Q: The target is a cold-shock protein from Hyphomicrobiales, possibly just one domain of it: MCKGTVKHYDGRKGVGIVIPDNGGKDLIIDIKALDRAGLGSPAIGQTLEFDVETDRHGREFAVSLRLT

The starting antibody Fv, numbered sequentially along each chain, is: VH: EVQLVESGPALVKPTQTLTLTCSFSGFSLSTSGLDVSWIRQPPGKALEWLALIDLDDGSNYITYSSSLKTRLTISKDTSKSQVVLTMTNMDPVDTATYYCAREDRRMTLFGGVFDLWGRGTLVTVSS VL: QPVLTQPPSASGTPGQRVTISCSGSSSLFKNAEVSWYQQVPGTAPKLLIYGNSDRASGVPDRFSGSKSATSASLAISGLQSEDEADYYCAALANLDSNEVVFGGGTKLTVL

The two are predicted to dock like this:
């Protein structure tokens, strides 16, 4: 269970970046995760709780998104 | 057949404005997520990205190279299947082959990938 | 503006495996999507690899791509004479940008 802050979100691409509170690497947030959580486009500076998943390329995603 | 074709002057004098047209054909604009970029290549040198415009209906999303943005204007007329680039105050260092290229944003998460290129048009800037 | 650094040249003999590197800072490559283009002299660039390791349509599987935290690599196995070309890597300057940065290019010679 991780928390973080939205750094950027591009609604045209359906992707963005979340900065984790624990000081780890920036995470990718995408429209699939937002839709599964029933959330709209996040605002810059919005805080979220999430789990971290890694894809086959080693990129890390914020998933199972929850409002804090 | 799917293609992009660049057109414009082969020779431009210093200080003049360059106007280039990218004519595209053979792909449907009913599928959203297509962009066109302009990219140039000075003779014997690397590729340099210049500008992007989306091809989505009812949209006009534009991005310019940060170093050249004061000199560039990009526009489109999707009814004519054209994208137009203007570049002001041309200088001999702007001599290059100019390409238009298509991006399909669905290919990657963040974009920036050009799956279709025009043949290019050489523009020489000389007195 | 971030810089993608490639060796200016590479060479190999037919049938060999050659790799071409593309280096950038860890902030550029952290979550980057690297693409690779082949340019035969006198022609337009052609997409080979996108998304770090996915081959474009019609590209033979002897071309492959990989990426680490600070570098990307294009590998060509079973080198053929028609592979002699310039090769460019590319990535977005920042993930919140549409600005694309190209590497300086690598001239591959098949001996």
């Amino acid at each position: 269970m991780c928390k973080g802050t939205v750094k950027h979100y591009d609604g045209r691409k359906g992707v963005g970046i979340v900065i984790p509170d624990n000081g780890g690497k920036d995470l990718i947030i995408d429209i699939k995760a937002l839709d599964r959580a029933g959330l709209g486009s996040p605002a810059i500076g919005q805080t979220l709780e999430f789990d971290v998943e890694t894809d086959r390329h080693g990129r890390e995603f914020a998933v199972s998104l929850r409002l804090t | 057949e799917v293609q992009l074709v660049e057109s414009g002057p082969a020779l431009v004098k210093p200080t003049q404005t360059l106007t280039l047209t990218c004519s595209f054909s053979g792909f449907s604009l009913s599928t959203s997520g297509l962009d066109v970029s302009w990219i140039r290549q000075p003779p014997g040198k690397a590729l340099e990205w210049l500008a992007l415009i989306d091809l989505d209906d009812g949209s006009n999303y534009i991005t310019y190279s940060s170093s050249l943005k004061t000199r560039l204007t990009i526009s489109k007329d999707t009814s004519k299947s054209q994208v137009v680039l203007t570049m002001t105050n041309m200088d001999p260092v702007d001599t290059a082959t100019y390409y238009c290229a298509r991006e399909d944003r669905r290919m990657t998460l963040f974009g920036g990938v050009f799956d279709l290129w025009g043949r290019g048009t050489l523009v020489t800037v000389s007195s | 503006q971030p810089v993608l650094t490639q060796p200016p040249s590479a060479s190999g003999t037919p049938g060999q495996r050659v790799t071409i590197s593309c280096s950038g800072s860890s902030s550029l490559f952290k979550n980057a999507e690297v693409s690779w283009y082949q340019q035969v002299p006198g022609t337009a660039p052609k997409l080979l690899i996108y998304g770090n390791s996915d081959r474009a349509s019609g590209v033979p599987d002897r071309f492959s791509g990989s990426k680490s935290a600070t570098s990307a690599s294009l590998a060509i196995s079973g080198l053929q004479s028609e592979d002699e070309a310039d090769y460019y890597c590319a990535a977005l300057a920042n993930l919140d940008s549409n600005e694309v940065v190209f590497g300086g290019g690598t001239k591959l010679t098949v001996l």

A: All structures and binding effects here are computed predictions rather than laboratory measurements.

Q: Heavy Leu109 in CDR-H3 rests against target Phe61. Is predicted binding preserved in the leucine 109 to valine variant?

A: No, it's reduced. Valine meets target Val15, Ile28 and Arg59 instead, and light Asn31 loses touch with Ile28. The shorter branch probably cannot reach the Phe61 ring, so leucine stays.

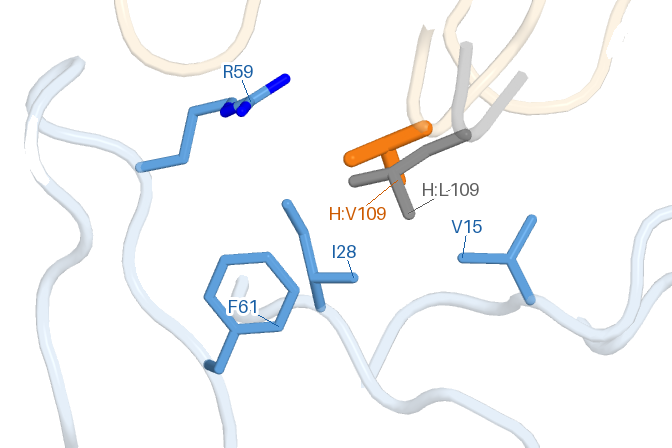
Heavy leucine 109 to valine near target Val15, Ile28, Arg59 and Phe61, with the old side chain gray, the new orange and the target blue. Each close-up shows one of several predicted models, with close polar atoms joined by dashes; some don't hold up in repeat predictions, and the text doesn't count them.

Q: Light Lys30 in CDR-L1 lies against target Lys25. How does lysine 30 to isoleucine fare against the parent sequence?

A: It fares better in the predictions and is carried forward. Isoleucine keeps the contact, probably without the repulsion between neighboring positive charges.

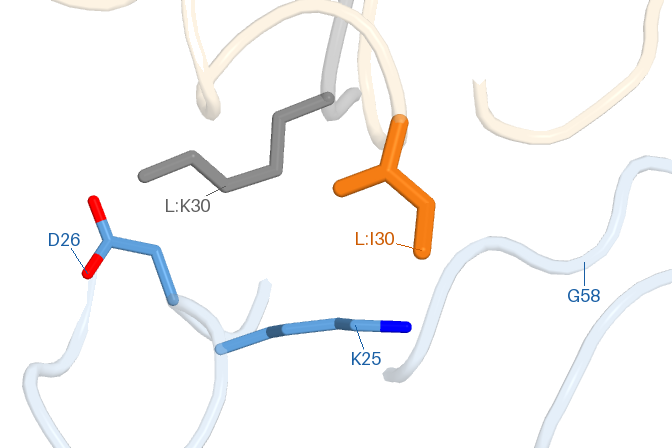
Light lysine 30 to isoleucine, with target Lys25, Asp26 and Gly58.

Q: Light Ser53 in CDR-L2 grazes target Arg56 and His57. Would serine 53 to aspartate be an upgrade?

A: Yes, a predicted upgrade, and it joins the parent sequence. Aspartate forms a salt bridge with Arg56, which seems to outweigh light Asn31 slipping off target Ile28.

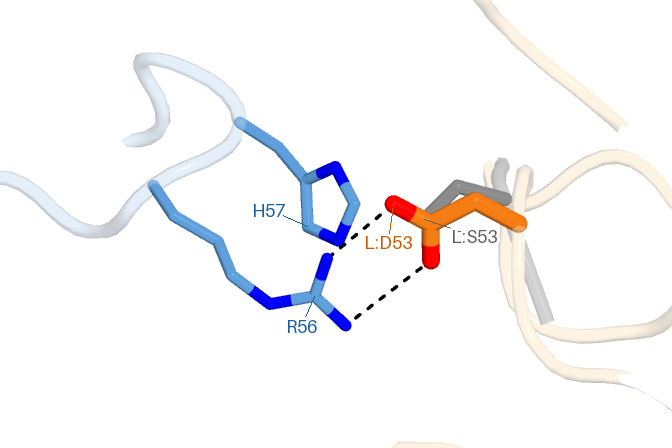
Light serine 53 to aspartate, with target Arg56 and His57.

Q: Heavy Phe110 covers target Val15, Ile17 and Ile28 and makes a backbone hydrogen bond to Lys13. Is binding preserved with phenylalanine 110 to glutamine?

A: No, predicted binding falls sharply. The variant cannot be placed reliably on the target, so its contacts are unknown. A polar amide is probably a poor cover for that hydrophobic strand surface.

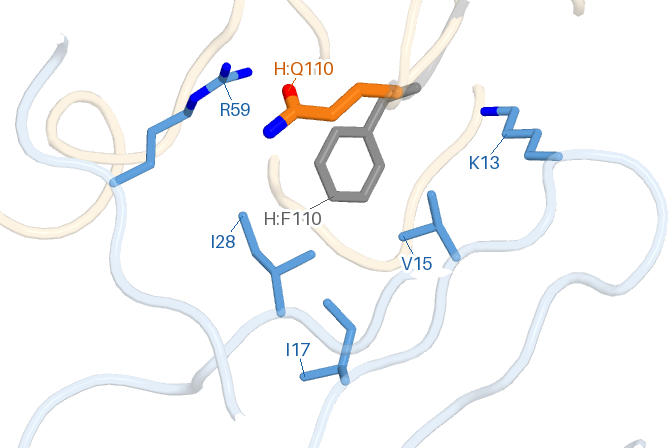
Heavy phenylalanine 110 to glutamine, with target Lys13, Val15, Ile17 and Ile28.

Q: Light Ser97 in CDR-L3 only brushes target Lys13. How does serine 97 to leucine compare with the parent sequence?

A: It is predicted to fare worse, so serine stays. Leucine makes the same faint contact, which leaves the loss unexplained.

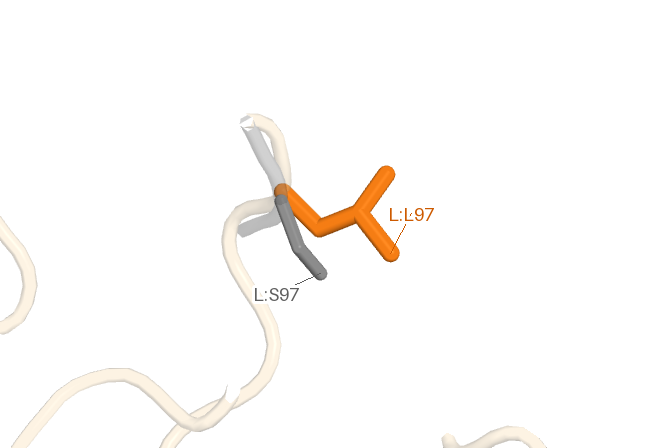
Light serine 97 to leucine, with no target residue close enough to draw.

Q: Light Asn31 now touches target Arg59, light Leu95 sits on target Ile17, and light Glu99 has no lasting contact. Would asparagine 31 to aspartate, leucine 95 to phenylalanine and glutamate 99 to asparagine together be an upgrade?

A: No, a large predicted downgrade, and the binder shifts position. Asp31 gains a salt bridge to target Lys25, but Phe95 only skims Lys13 and Asn99 stays unengaged. Heavy Phe110 also leaves Ile17, and light Asn98 loses its hydrogen bond to Lys13. Uncovering Ile17 may be the cost, though no single replacement can be blamed.

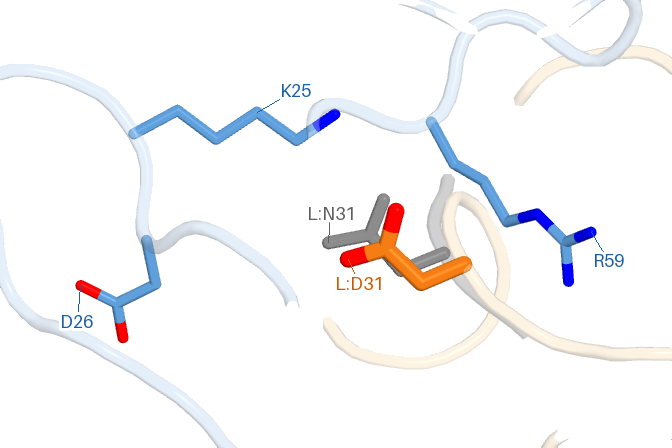
Light asparagine 31 to aspartate, with target Lys25, Asp26 and Arg59.

Q: Light Asp54 forms a salt bridge with target Arg56. Does aspartate 54 to glycine preserve binding?

A: Yes, it's essentially preserved in the predictions, and the parent sequence stands. Glycine makes no lasting contact, but light Asp53 still pairs with Arg56 and now touches target His57, perhaps compensating.

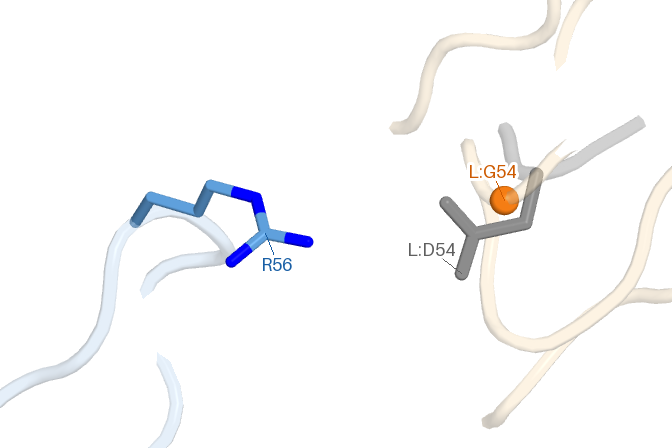
Light aspartate 54 to glycine, with target Arg56.

Q: Light Asp96 leans on target His8, and light Asn98 hydrogen-bonds to target Lys13. How does aspartate 96 to valine with asparagine 98 to phenylalanine fare?

A: Far worse, by prediction. Valine keeps the His8 contact, but phenylalanine cannot supply the hydrogen bond, and heavy Phe110 comes off target Ile17. This loop probably needs some polarity, although the replacements' effects can't be separated.

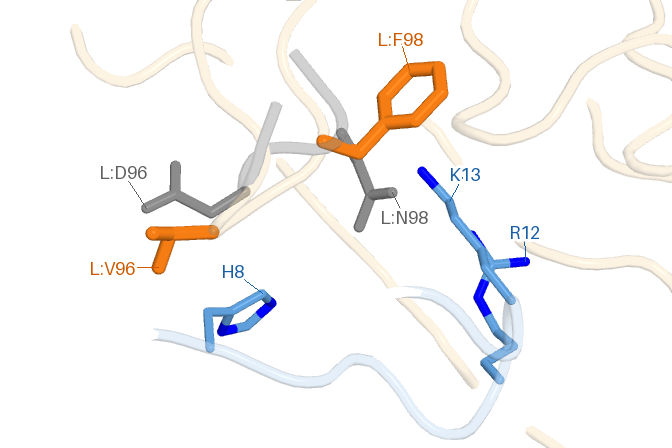
Light aspartate 96 to valine and asparagine 98 to phenylalanine, with target His8, Arg12 and Lys13.

Q: Heavy Gly58 in CDR-H2 makes no regular contact, while light Asn98 has that bond to target Lys13. Suppose someone swaps in heavy glycine 58 to serine and light asparagine 98 to aspartate. Is that an upgrade?

A: Yes, a predicted upgrade, and both are kept. Ser58 stays clear of the target, while Asp98 forms salt bridges with Arg12 and Lys13, despite the like charge of target Asp10 nearby. Those bridges are the likely reason, but neither replacement is tested alone.

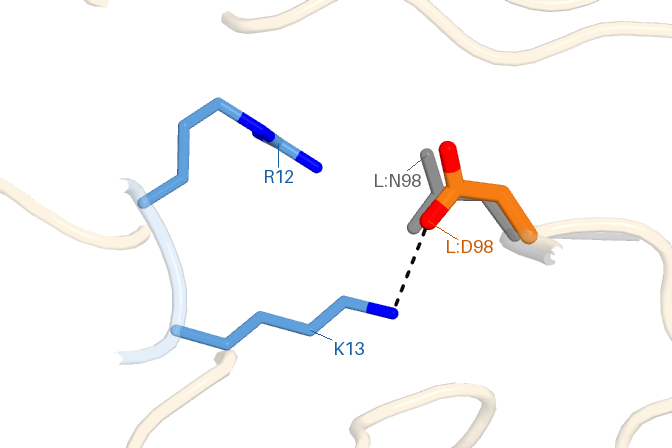
Light asparagine 98 to aspartate, with target Arg12 and Lys13.

Q: Light Leu95 contacts target Ile17. Is binding preserved with leucine 95 to isoleucine?

A: Yes, predicted binding is about the same, and leucine stays. Isoleucine holds the contact, and light Asp96 now reaches Ile17 too. Similar size and hydrophobicity probably make the two interchangeable here.

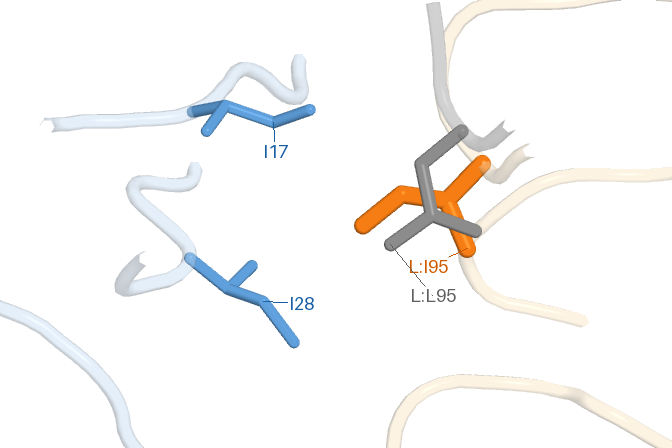
Light leucine 95 to isoleucine, with target Ile17 and Ile28.

Q: Light Asp53 pairs with target Arg56. How does aspartate 53 to glycine fare against the parent sequence?

A: It fares worse in the predictions. The salt bridge disappears, and light Asn31 regaining target Ile28 doesn't make up for it. Position 53 seems to matter more than its neighbor, 54.

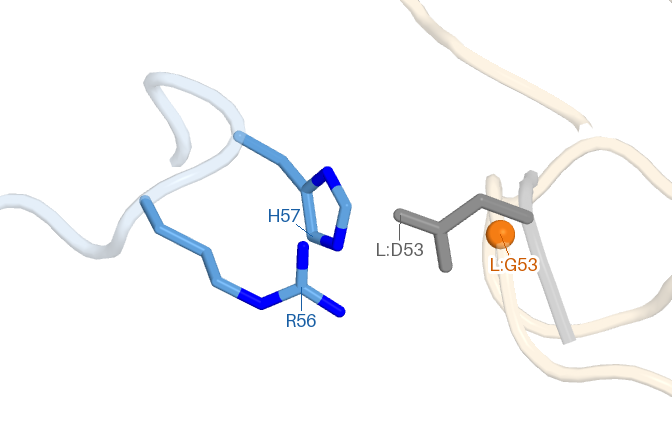
Light aspartate 53 to glycine, with target Arg56 and His57.

Q: Heavy Tyr61 in CDR-H2 lies against target Arg12. Would tyrosine 61 to aspartate be an upgrade?

A: No, a steep predicted downgrade. Aspartate forms a salt bridge with Arg12, but heavy Asp54 loses its own. The new acid may simply compete with existing ones while giving up a ring that suits arginine's flat guanidinium group.

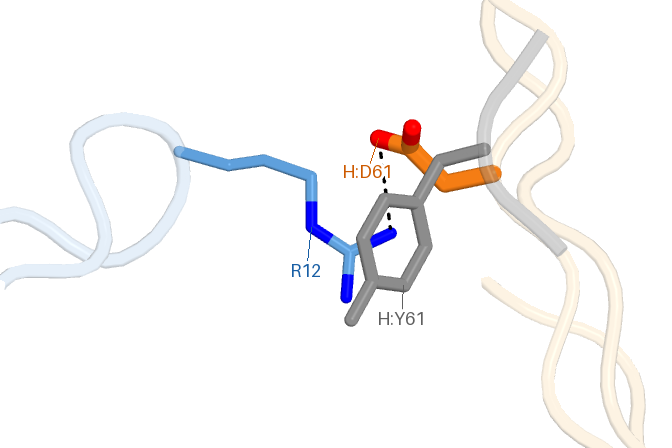
Heavy tyrosine 61 to aspartate, with target Arg12.

Q: Heavy Asp35 in CDR-H1 has a salt bridge to target Arg12, which heavy Leu52 grazes. Is binding preserved with aspartate 35 to asparagine plus leucine 52 to threonine?

A: No, it's predicted to drop. Asn35 hardly reaches Arg12, while Thr52 and heavy Arg105 lose contact with it. The missing charge is a plausible cause, though the smaller residue at 52 may contribute.

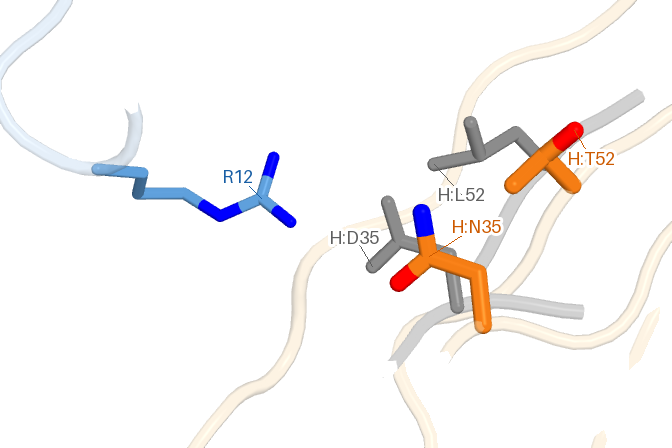
Heavy aspartate 35 to asparagine and leucine 52 to threonine, with target Arg12.

Q: Light Asp53 still bridges to target Arg56. How does aspartate 53 to asparagine fare?

A: Worse, according to the predictions. Asparagine hydrogen-bonds to target His57 instead. Since serine, glycine and asparagine all trail aspartate, the negative charge appears to be what counts.

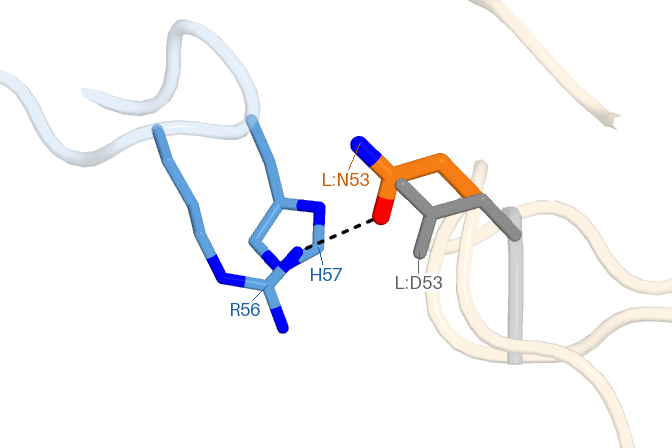
Light aspartate 53 to asparagine, with target Arg56 and His57.

Q: Heavy Asp54 pairs with target Arg12, and light Asn31 now hydrogen-bonds to the backbone of target Asp26. Would heavy aspartate 54 to glutamate with light asparagine 31 to aspartate be an upgrade?

A: No, a predicted downgrade. Glu54 keeps its salt bridge, while Asp31 trades the backbone bond for a bridge to target Lys25 and contact with Arg59. That trade may be unfavorable, or glutamate may be too long; the pair can't tell us which.

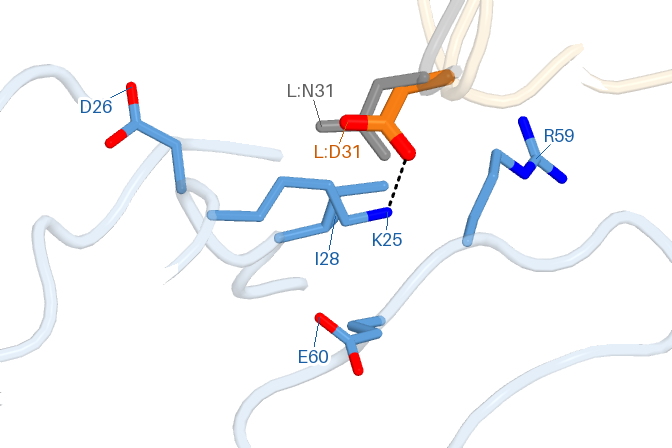
Light asparagine 31 to aspartate, with target Lys25, Asp26 and Arg59.

Q: Heavy Tyr61 flanks target Arg12, and heavy Phe110 spans target Val15, Ile17 and Ile28. Is binding preserved with tyrosine 61 to histidine plus phenylalanine 110 to tyrosine?

A: No, the predicted loss is large. His61 stays against Arg12. Tyr110 keeps Val15, Ile28 and the backbone bond to target Lys13, but loses Ile17. Its hydroxyl may suit that hydrophobic patch poorly, though this variant doesn't isolate it.

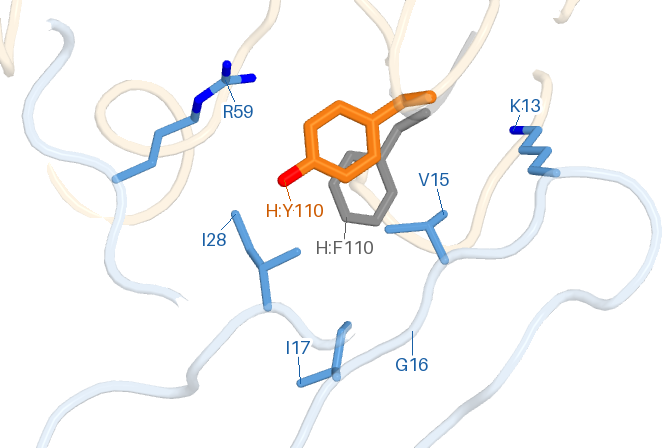
Heavy phenylalanine 110 to tyrosine, with target Lys13, Val15, Ile17 and Ile28.

Q: Heavy Tyr61 touches target Arg12, whereas heavy Arg106 and light Leu28 have no lasting contact. How does the combination of tyrosine 61 to histidine, arginine 106 to serine and leucine 28 to asparagine fare?

A: It is predicted to fare better, and all three are kept. His61 both lies against Arg12 and hydrogen-bonds to it, Ser106 stays off the target, and Asn28 skims target Lys25 and Asp26. The new bond may help, as may shedding a positive charge near a basic surface, but the credit is shared. Histidine's presence here also points to Tyr110 as the likelier problem in the previous variant.

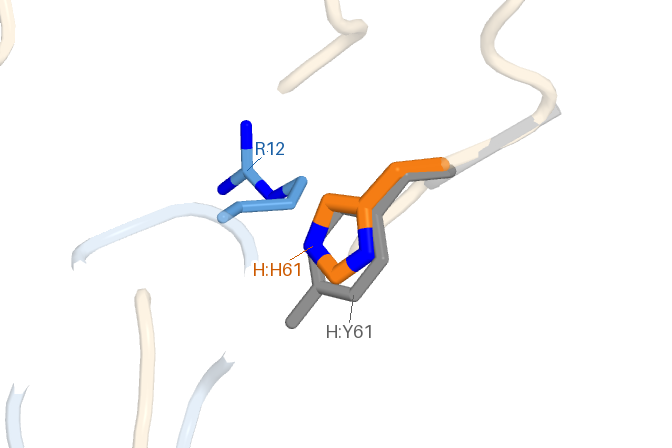
Heavy tyrosine 61 to histidine, with target Arg12.

Q: Which design is best overall?

A: That last variant, predicted to bind far better than the start. It carries heavy Ser58, His61 and Ser106, and light Asn28, Ile30, Asp53 and Asp98: VH: EVQLVESGPALVKPTQTLTLTCSFSGFSLSTSGLDVSWIRQPPGKALEWLALIDLDDSSNHITYSSSLKTRLTISKDTSKSQVVLTMTNMDPVDTATYYCAREDRSMTLFGGVFDLWGRGTLVTVSS VL: QPVLTQPPSASGTPGQRVTISCSGSSSNFINAEVSWYQQVPGTAPKLLIYGNDDRASGVPDRFSGSKSATSASLAISGLQSEDEADYYCAALANLDSDEVVFGGGTKLTVL

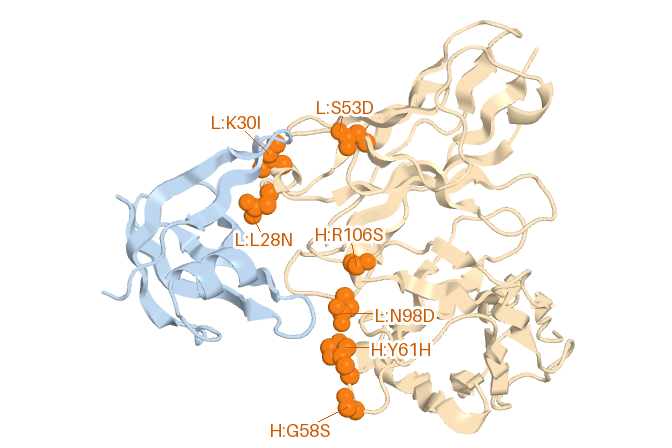
The final complex, with the target pale blue, the binder pale orange and side chains that differ from the start as orange spheres.

Q: What does this target want from a binder?

A: The predictions favor a hydrophobic center bordered by well-placed acids. Heavy Phe110 covers target Val15, Ile17 and Ile28, heavy Leu109 reaches Phe61, and leucine or isoleucine at light 95 meets Ile17.

Around that center, target Arg12 takes heavy Asp35 and Asp54, a ring at heavy 61, and light Asp98, which also serves Lys13. Target Arg56 favors aspartate at light 53, with light Asp54 dispensable, and Arg59 pairs with light Glu33. At light 30, isoleucine does better than lysine.

The predictions argue against polar groups at heavy 110, shortening heavy 109, neutralizing light 53 and putting bulky hydrophobic residues at light 97 or, less certainly, 98. Nor does every added acid pay: aspartate at heavy 61 or light 31 gains a salt bridge, yet appears only in variants predicted to bind worse.